The nanobody covered a patch of FliW, a flagellar assembly factor from Nautilia, where a short helix carrying a phenylalanine lay near a strand with aliphatic side chains, bordered by largely polar loops. All structures here were modelled, and every gain or loss of binding was a computed prediction that no experiment checked.

The target sequence was: MKFKVKKPIPGFENVEEVELSKVDDTIAVLKDGEGRVLFSLINPFALREYSFDVPSDVKALLNINENSKIEVYNNIVMKEPVTESIVNFKAPFLFNLDNQTCAQVILENETFEKMGEFLN

The starting nanobody was: EVQLVESGGGVVQPGGSLRLSCVASRIINEYDVFAWYRQTPGNQRDWLATIITDDLTVYADSVKGRFTVSRDNAKNTVYLQMNSLRPEDTALYYCRDPIFGYWGQGTLVTVSS

This is the structural model for those sequences.
């Protein structure tokens, strides 16, 4: 499914449209308009306790209301062994399925964590 | 404004079972994520479980194997089945929408002889 980027993605500011390709209920890939992989993604709720309030500027950019269908994925840098892969909990991607818009949010109180902390 | 309302709390003996319900004031869909927490007086709320899909659920170690989260989207309801209850499970139990940040008001579970 394709989404319009409503806030420039750091390092990929020229990318205005992305494709979210789900591998399973937990893993996805984010591609640009030419099919190039930008990020490997993981559903953060499948890993540990995770929550946030959507910032008001992002709610406005994505036209989010209480009934919106929102999916959340976070960047994962895949490494070998997989326990050394790094998950970015600081910067979730939000995808509004109702209008095909997306943005990355920066969370002040979050951090990067190794995948090995969540396996078991 | 969305409201989450927990129910099903009560008094139960150790080893017993309870099923908690959380009813949302809006229609819930397959993209909604819900979580259960509990709180004892003077402490932070402890995360217990999250449901992402009917087949994708995550549990804190303290409740794994004893608690099961499930959902019925047609009834706008999330469930927490609690088995093999222990006195340390005595708490106020909350459901939460972790994306939008909504909390319920809680339902009290007391496990005592």

Residues are numbered sequentially along each chain, without an antibody scheme. At the start, the binder's V33, I52, P98 and I99 gathered around target F45, while its I99 and F100 reached target I70. Binder Y31 lay against target K69, E71 and L97. Hydrogen bonds joined binder Y37 to target E49, binder R96 to target S51, and binder E1 and R26 to target E66.

P98D, in CDR3, was expected to weaken binding greatly. The proline had rested against target F45 and S51, its backbone hydrogen-bonded to that of target F52. With aspartate, the model could not place the nanobody reliably, perhaps because a charge was costly to bury beside the phenylalanine.

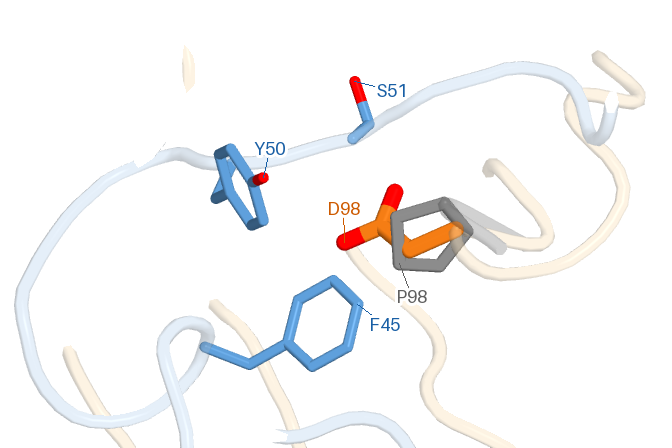
P98D is shown with target F45, Y50 and S51, the old side chain in gray, the new in orange and target residues in blue. The close-ups each come from a single predicted structure, whose polar contacts are dashed; a bond that most other predictions lack is treated as absent in the text.

For I99H, the predicted change in binding was a large decrease. This CDR3 isoleucine had nestled among target F45, I70 and V72, and the variant had no dependable binding mode. A polar ring was presumably a poor match for that greasy site.

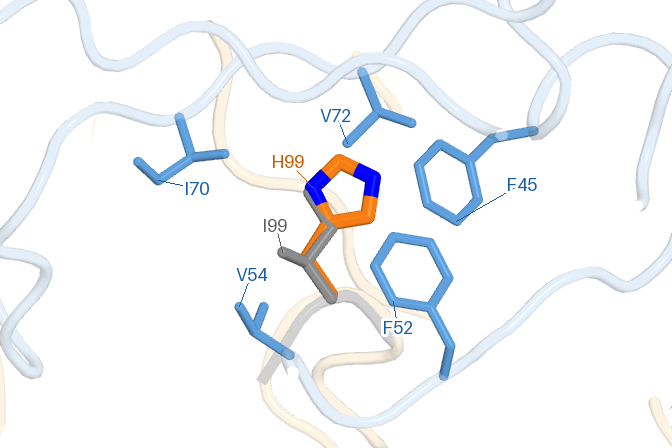
I99H, laid onto the earlier design's pose, is shown with target F45, I70 and V72.

With I99Y and F100L together, modelled binding probably deteriorated sharply. Both original side chains had touched target I70, and no convincing complex emerged without them. Tyrosine may have been too bulky, but the two effects could not be separated.

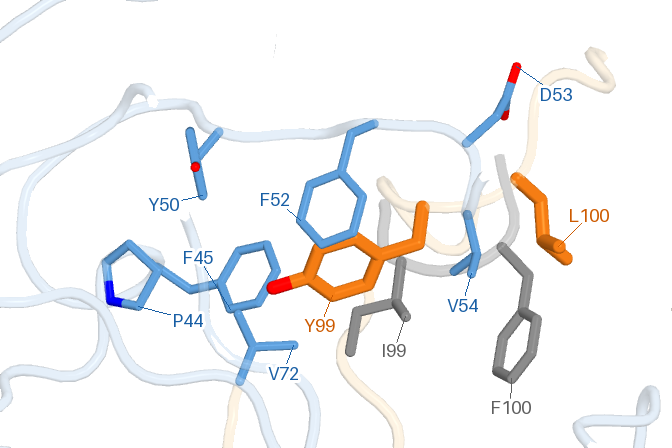
The I99Y and F100L variant, laid onto the earlier design's pose, is shown with target F45, F52 and V72.

T50W, in CDR2, was expected to bind much more weakly. The threonine had only grazed target F45, and tryptophan left the docking uncertain. I suspect that the space there was too small for an indole.

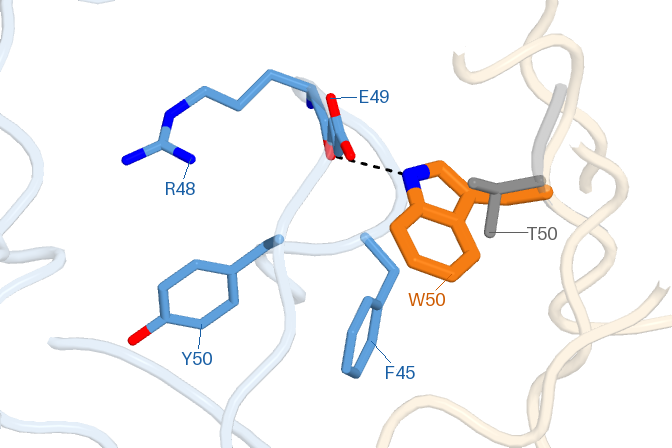
T50W is shown with target F45, R48, E49 and Y50.

The prediction for T53V with Y102G was a steep fall in binding. Binder position 53 in CDR2 still only brushed target D25, and now N43, while CDR3 position 102 lost its faint contact with target E66. The hydrogen bonds from binder E1 and R96 disappeared, as did the contact of binder L56 with target A46. Glycine may have loosened CDR3, though either mutation could have been responsible.

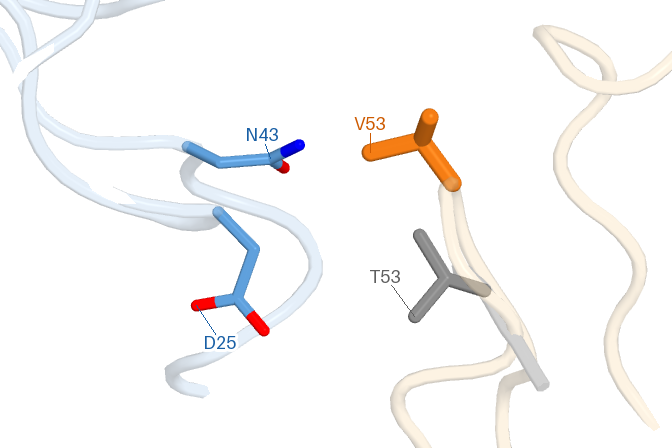
T53V is shown with target D25 and N43.

For the I52V variant, binding probably improved, according to the model. This CDR2 isoleucine had touched target F45 and A46, and valine kept only F45. The contacts did not explain the gain, although a shorter side chain might have fitted more easily against the helix. This became the best design so far, and later variants carried V52.

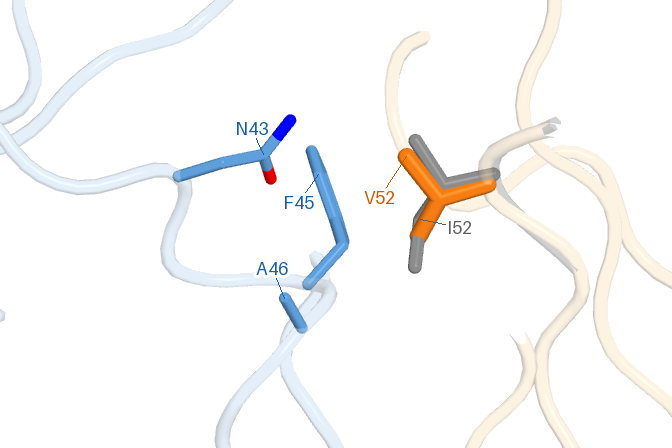
I52V is shown with target N43, F45 and A46.

N29D with I99V was expected to weaken binding substantially. In CDR1, the asparagine had leaned on target K69; the aspartate formed a salt bridge with it, as did binder D32. V99 touched target F45, I70 and V72, and binder F100 gained S68. However, binder R26 lost its hydrogen bond to target E66 and sat near the like charge of K69, while binder Y31 left target E71 and L97. The salt bridges apparently did not compensate for this rearrangement.

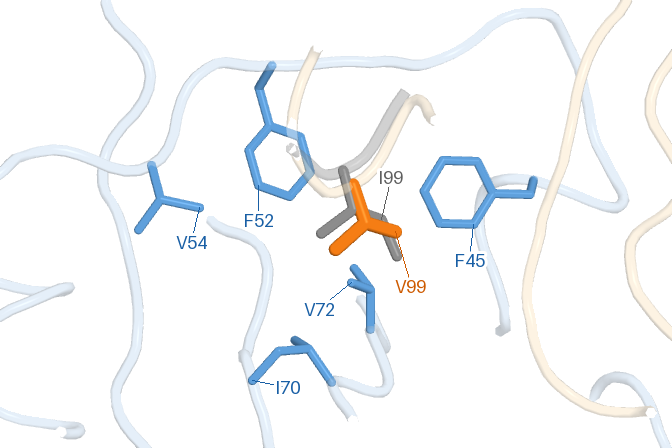
I99V is shown with target F45, I70 and V72.

For L56F with P98V, the computed result was a large loss of binding. The CDR2 leucine had lain against target D25 and A46, and the proline against F45 and S51. No trustworthy pose remained, so the contacts could not show which replacement mattered.

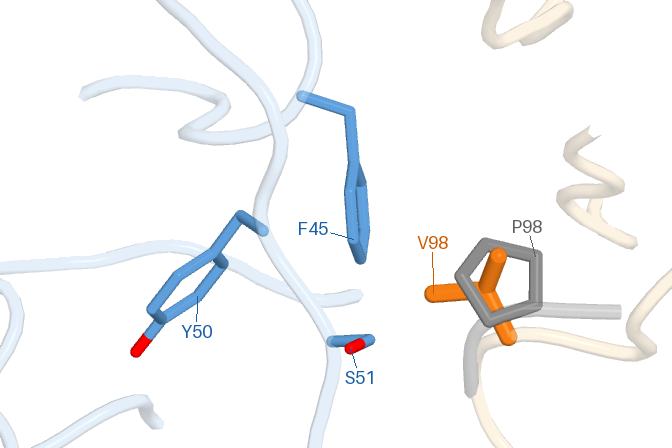
P98V is shown with target F45, Y50 and S51.

With Y102F, predicted binding probably declined. Without its hydroxyl, the ring packed on target E66, which tyrosine had merely skimmed. Binder W47 gained target R48, and binder F100 traded target I64 for S68. Giving up a hydrophobic neighbour may have outweighed the new contacts.

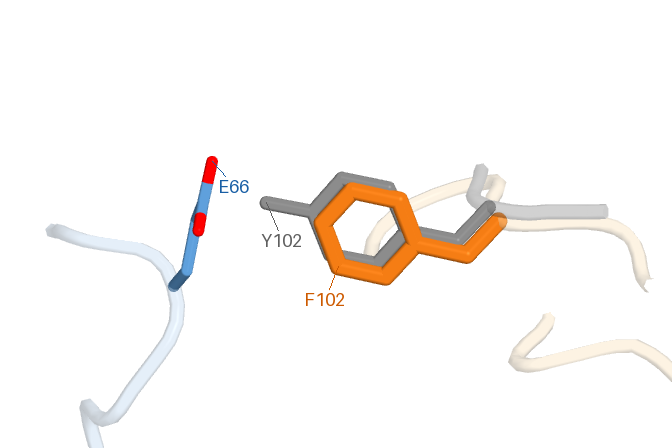
Y102F is shown with target E66.

F100L alone was expected to weaken binding. The phenylalanine had packed on target I64 and I70, whereas leucine made only glancing contacts with these and nearby loop residues. The nanobody shifted, and CDR1 lost the bond from R26 to target E66 and the contacts of N29 with target K69 and Y31 with target E71. The broad ring seemed to help seat this side of the binder.

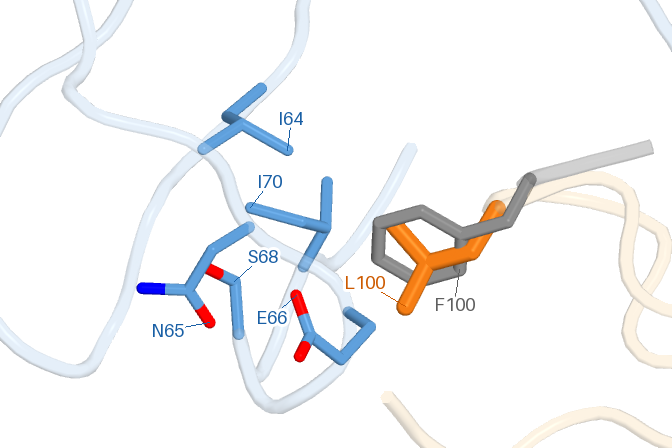
F100L is shown with target I64, N65, E66, S68 and I70.

For N29D with P98Y, the predicted change was a pronounced decrease in binding. These mutations altered the residue facing target K69 and the one facing F45 and S51. The model found no reliable arrangement, leaving the cause unresolved.

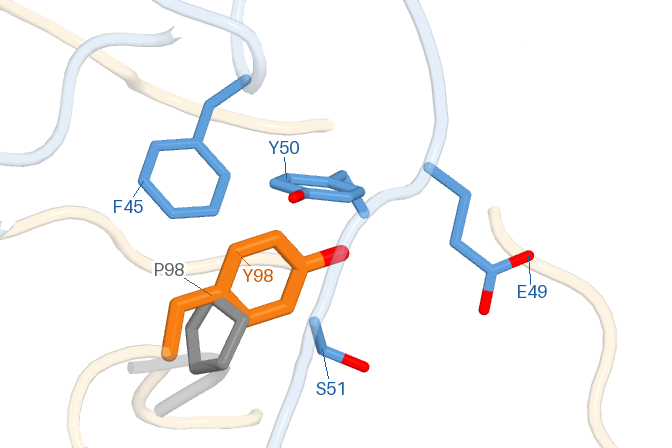
P98Y, from the variant with N29D, is shown with target F45, E49, Y50 and S51.

When P98Y was paired with Y102N, modelled binding probably weakened. Y98 kept target F45 and the backbone bond to F52, gave up S51, reached V72 and hydrogen-bonded to the backbone of I70. Binder I99 lost target V72, suggesting competition between the neighbours. N102 made no lasting contact, and binder E1 lost its bond to target E66, although binder R26 now packed there. Tyrosine could thus be accommodated at position 98, but this pair brought no benefit.

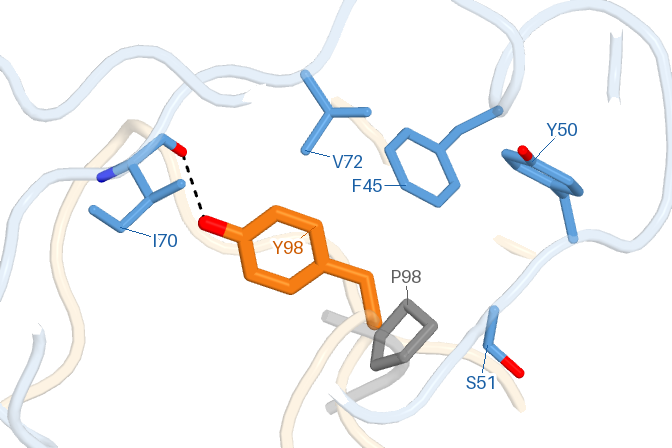
P98Y, from the variant with Y102N, is shown with target F45, Y50, S51, I70 and V72.

N29S with P98G was expected to reduce binding greatly. Serine scarcely reached target K69, and glycine hardly met target F45 and S51, with the backbone bond to F52 gone. Lost packing and a more flexible CDR3 could both have contributed.

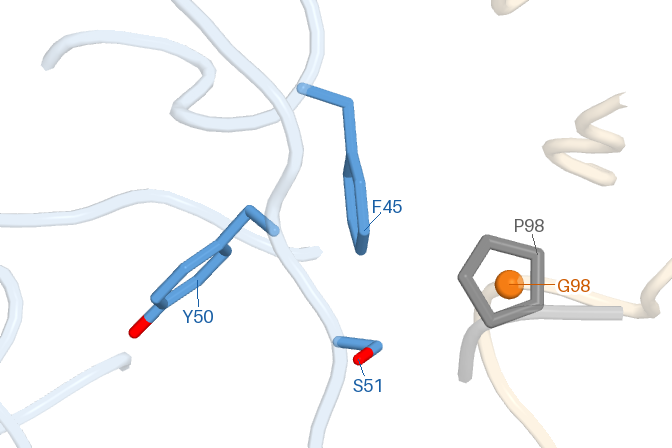
P98G is shown with target F45, Y50 and S51.

For L56Y, the prediction was a large drop in binding. Leucine had fitted against target D25 and A46, but with tyrosine the complex could not be modelled with confidence. Together with the earlier variant containing L56F, this suggested little room for a ring.

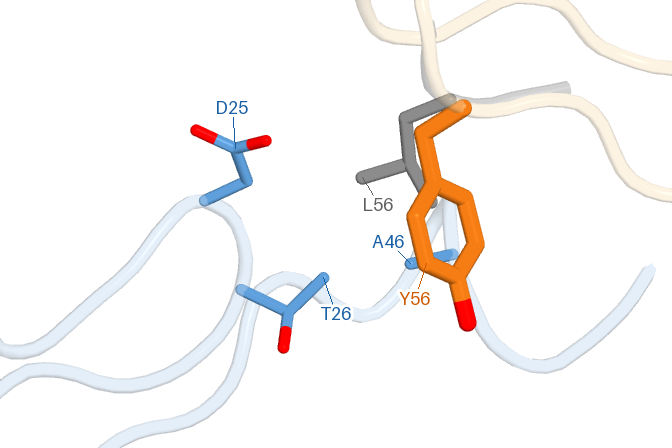
L56Y is shown with target D25, T26 and A46.

For the T50N variant, computed binding probably strengthened. Where threonine had just brushed target F45, asparagine hydrogen-bonded to the backbone of both F45 and R48, and binder W47 gained contact with R48. A compact amide seemed able to satisfy main-chain groups at the end of the helix, where tryptophan had been disfavored. T50N joined I52V in the best design so far.

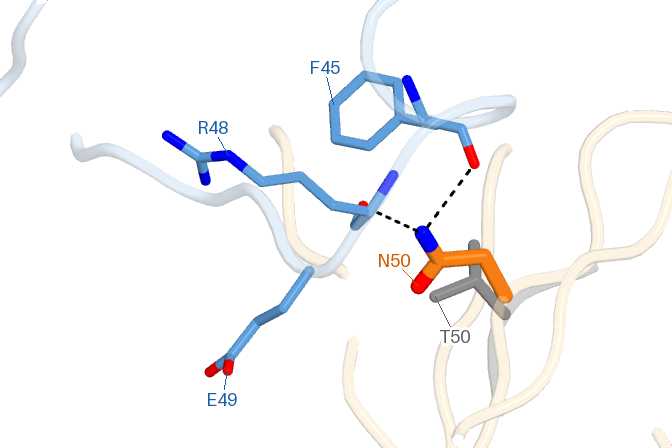
T50N is shown with target F45, R48 and E49.

R26K with P98S was expected to improve binding. Lysine kept the arginine's hydrogen bond to the backbone of target E66, and serine kept the proline's contacts with target F45 and S51 and its backbone bond to F52. Binder R96 added packing on target S51, while binder E1 lost its bond to E66. These modest differences did not clearly explain the gain or assign it to either mutation. Both were retained.

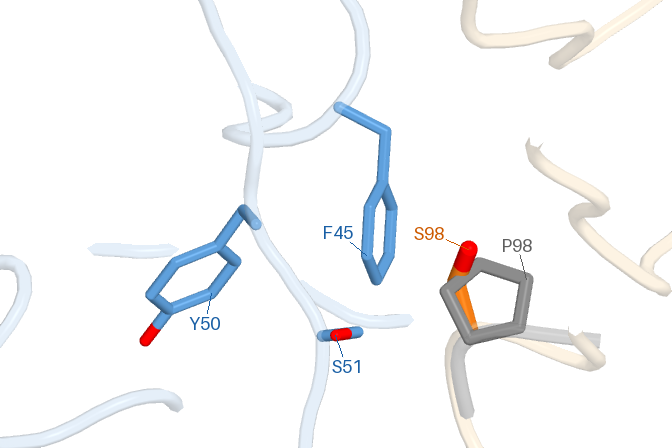
P98S is shown with target F45, Y50 and S51.

The best design overall carried R26K, T50N, I52V and P98S. It had a confidently modelled interface and was predicted to bind far better than the start.

Its sequence was: EVQLVESGGGVVQPGGSLRLSCVASKIINEYDVFAWYRQTPGNQRDWLANIVTDDLTVYADSVKGRFTVSRDNAKNTVYLQMNSLRPEDTALYYCRDSIFGYWGQGTLVTVSS

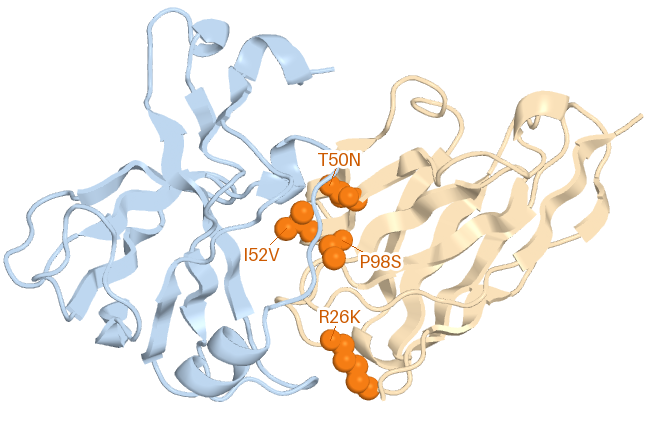
The final complex is shown with the target in pale blue, the binder in pale orange and the side chains that differ from the start as orange spheres.

Taken together, the predictions favored a close, mostly hydrophobic fit around target F45, I70 and V72, supplied by binder V33, V52 and I99, with F100 against target I64 and E66. They preferred valine to isoleucine at binder position 52, phenylalanine to leucine at 100, and tyrosine to phenylalanine at 102. Position 98 did best with serine or proline, which touched target F45 and S51 while pairing with the backbone of F52. Around this core, the favored design used binder N50 to bond to the backbone of target F45 and R48, K26 to reach the backbone of E66, and Y37 and R96 to bond to E49 and S51. Binder Y31 covered target K69, E71 and L97, and L56 lay on target D25 and A46.

The predictions argued against bulky aromatics at binder positions 50 and 56, aspartate at 98 and histidine at 99. Glycine at 98 or 102 and aspartate at 29 also appeared only in poorer variants, though always alongside another mutation.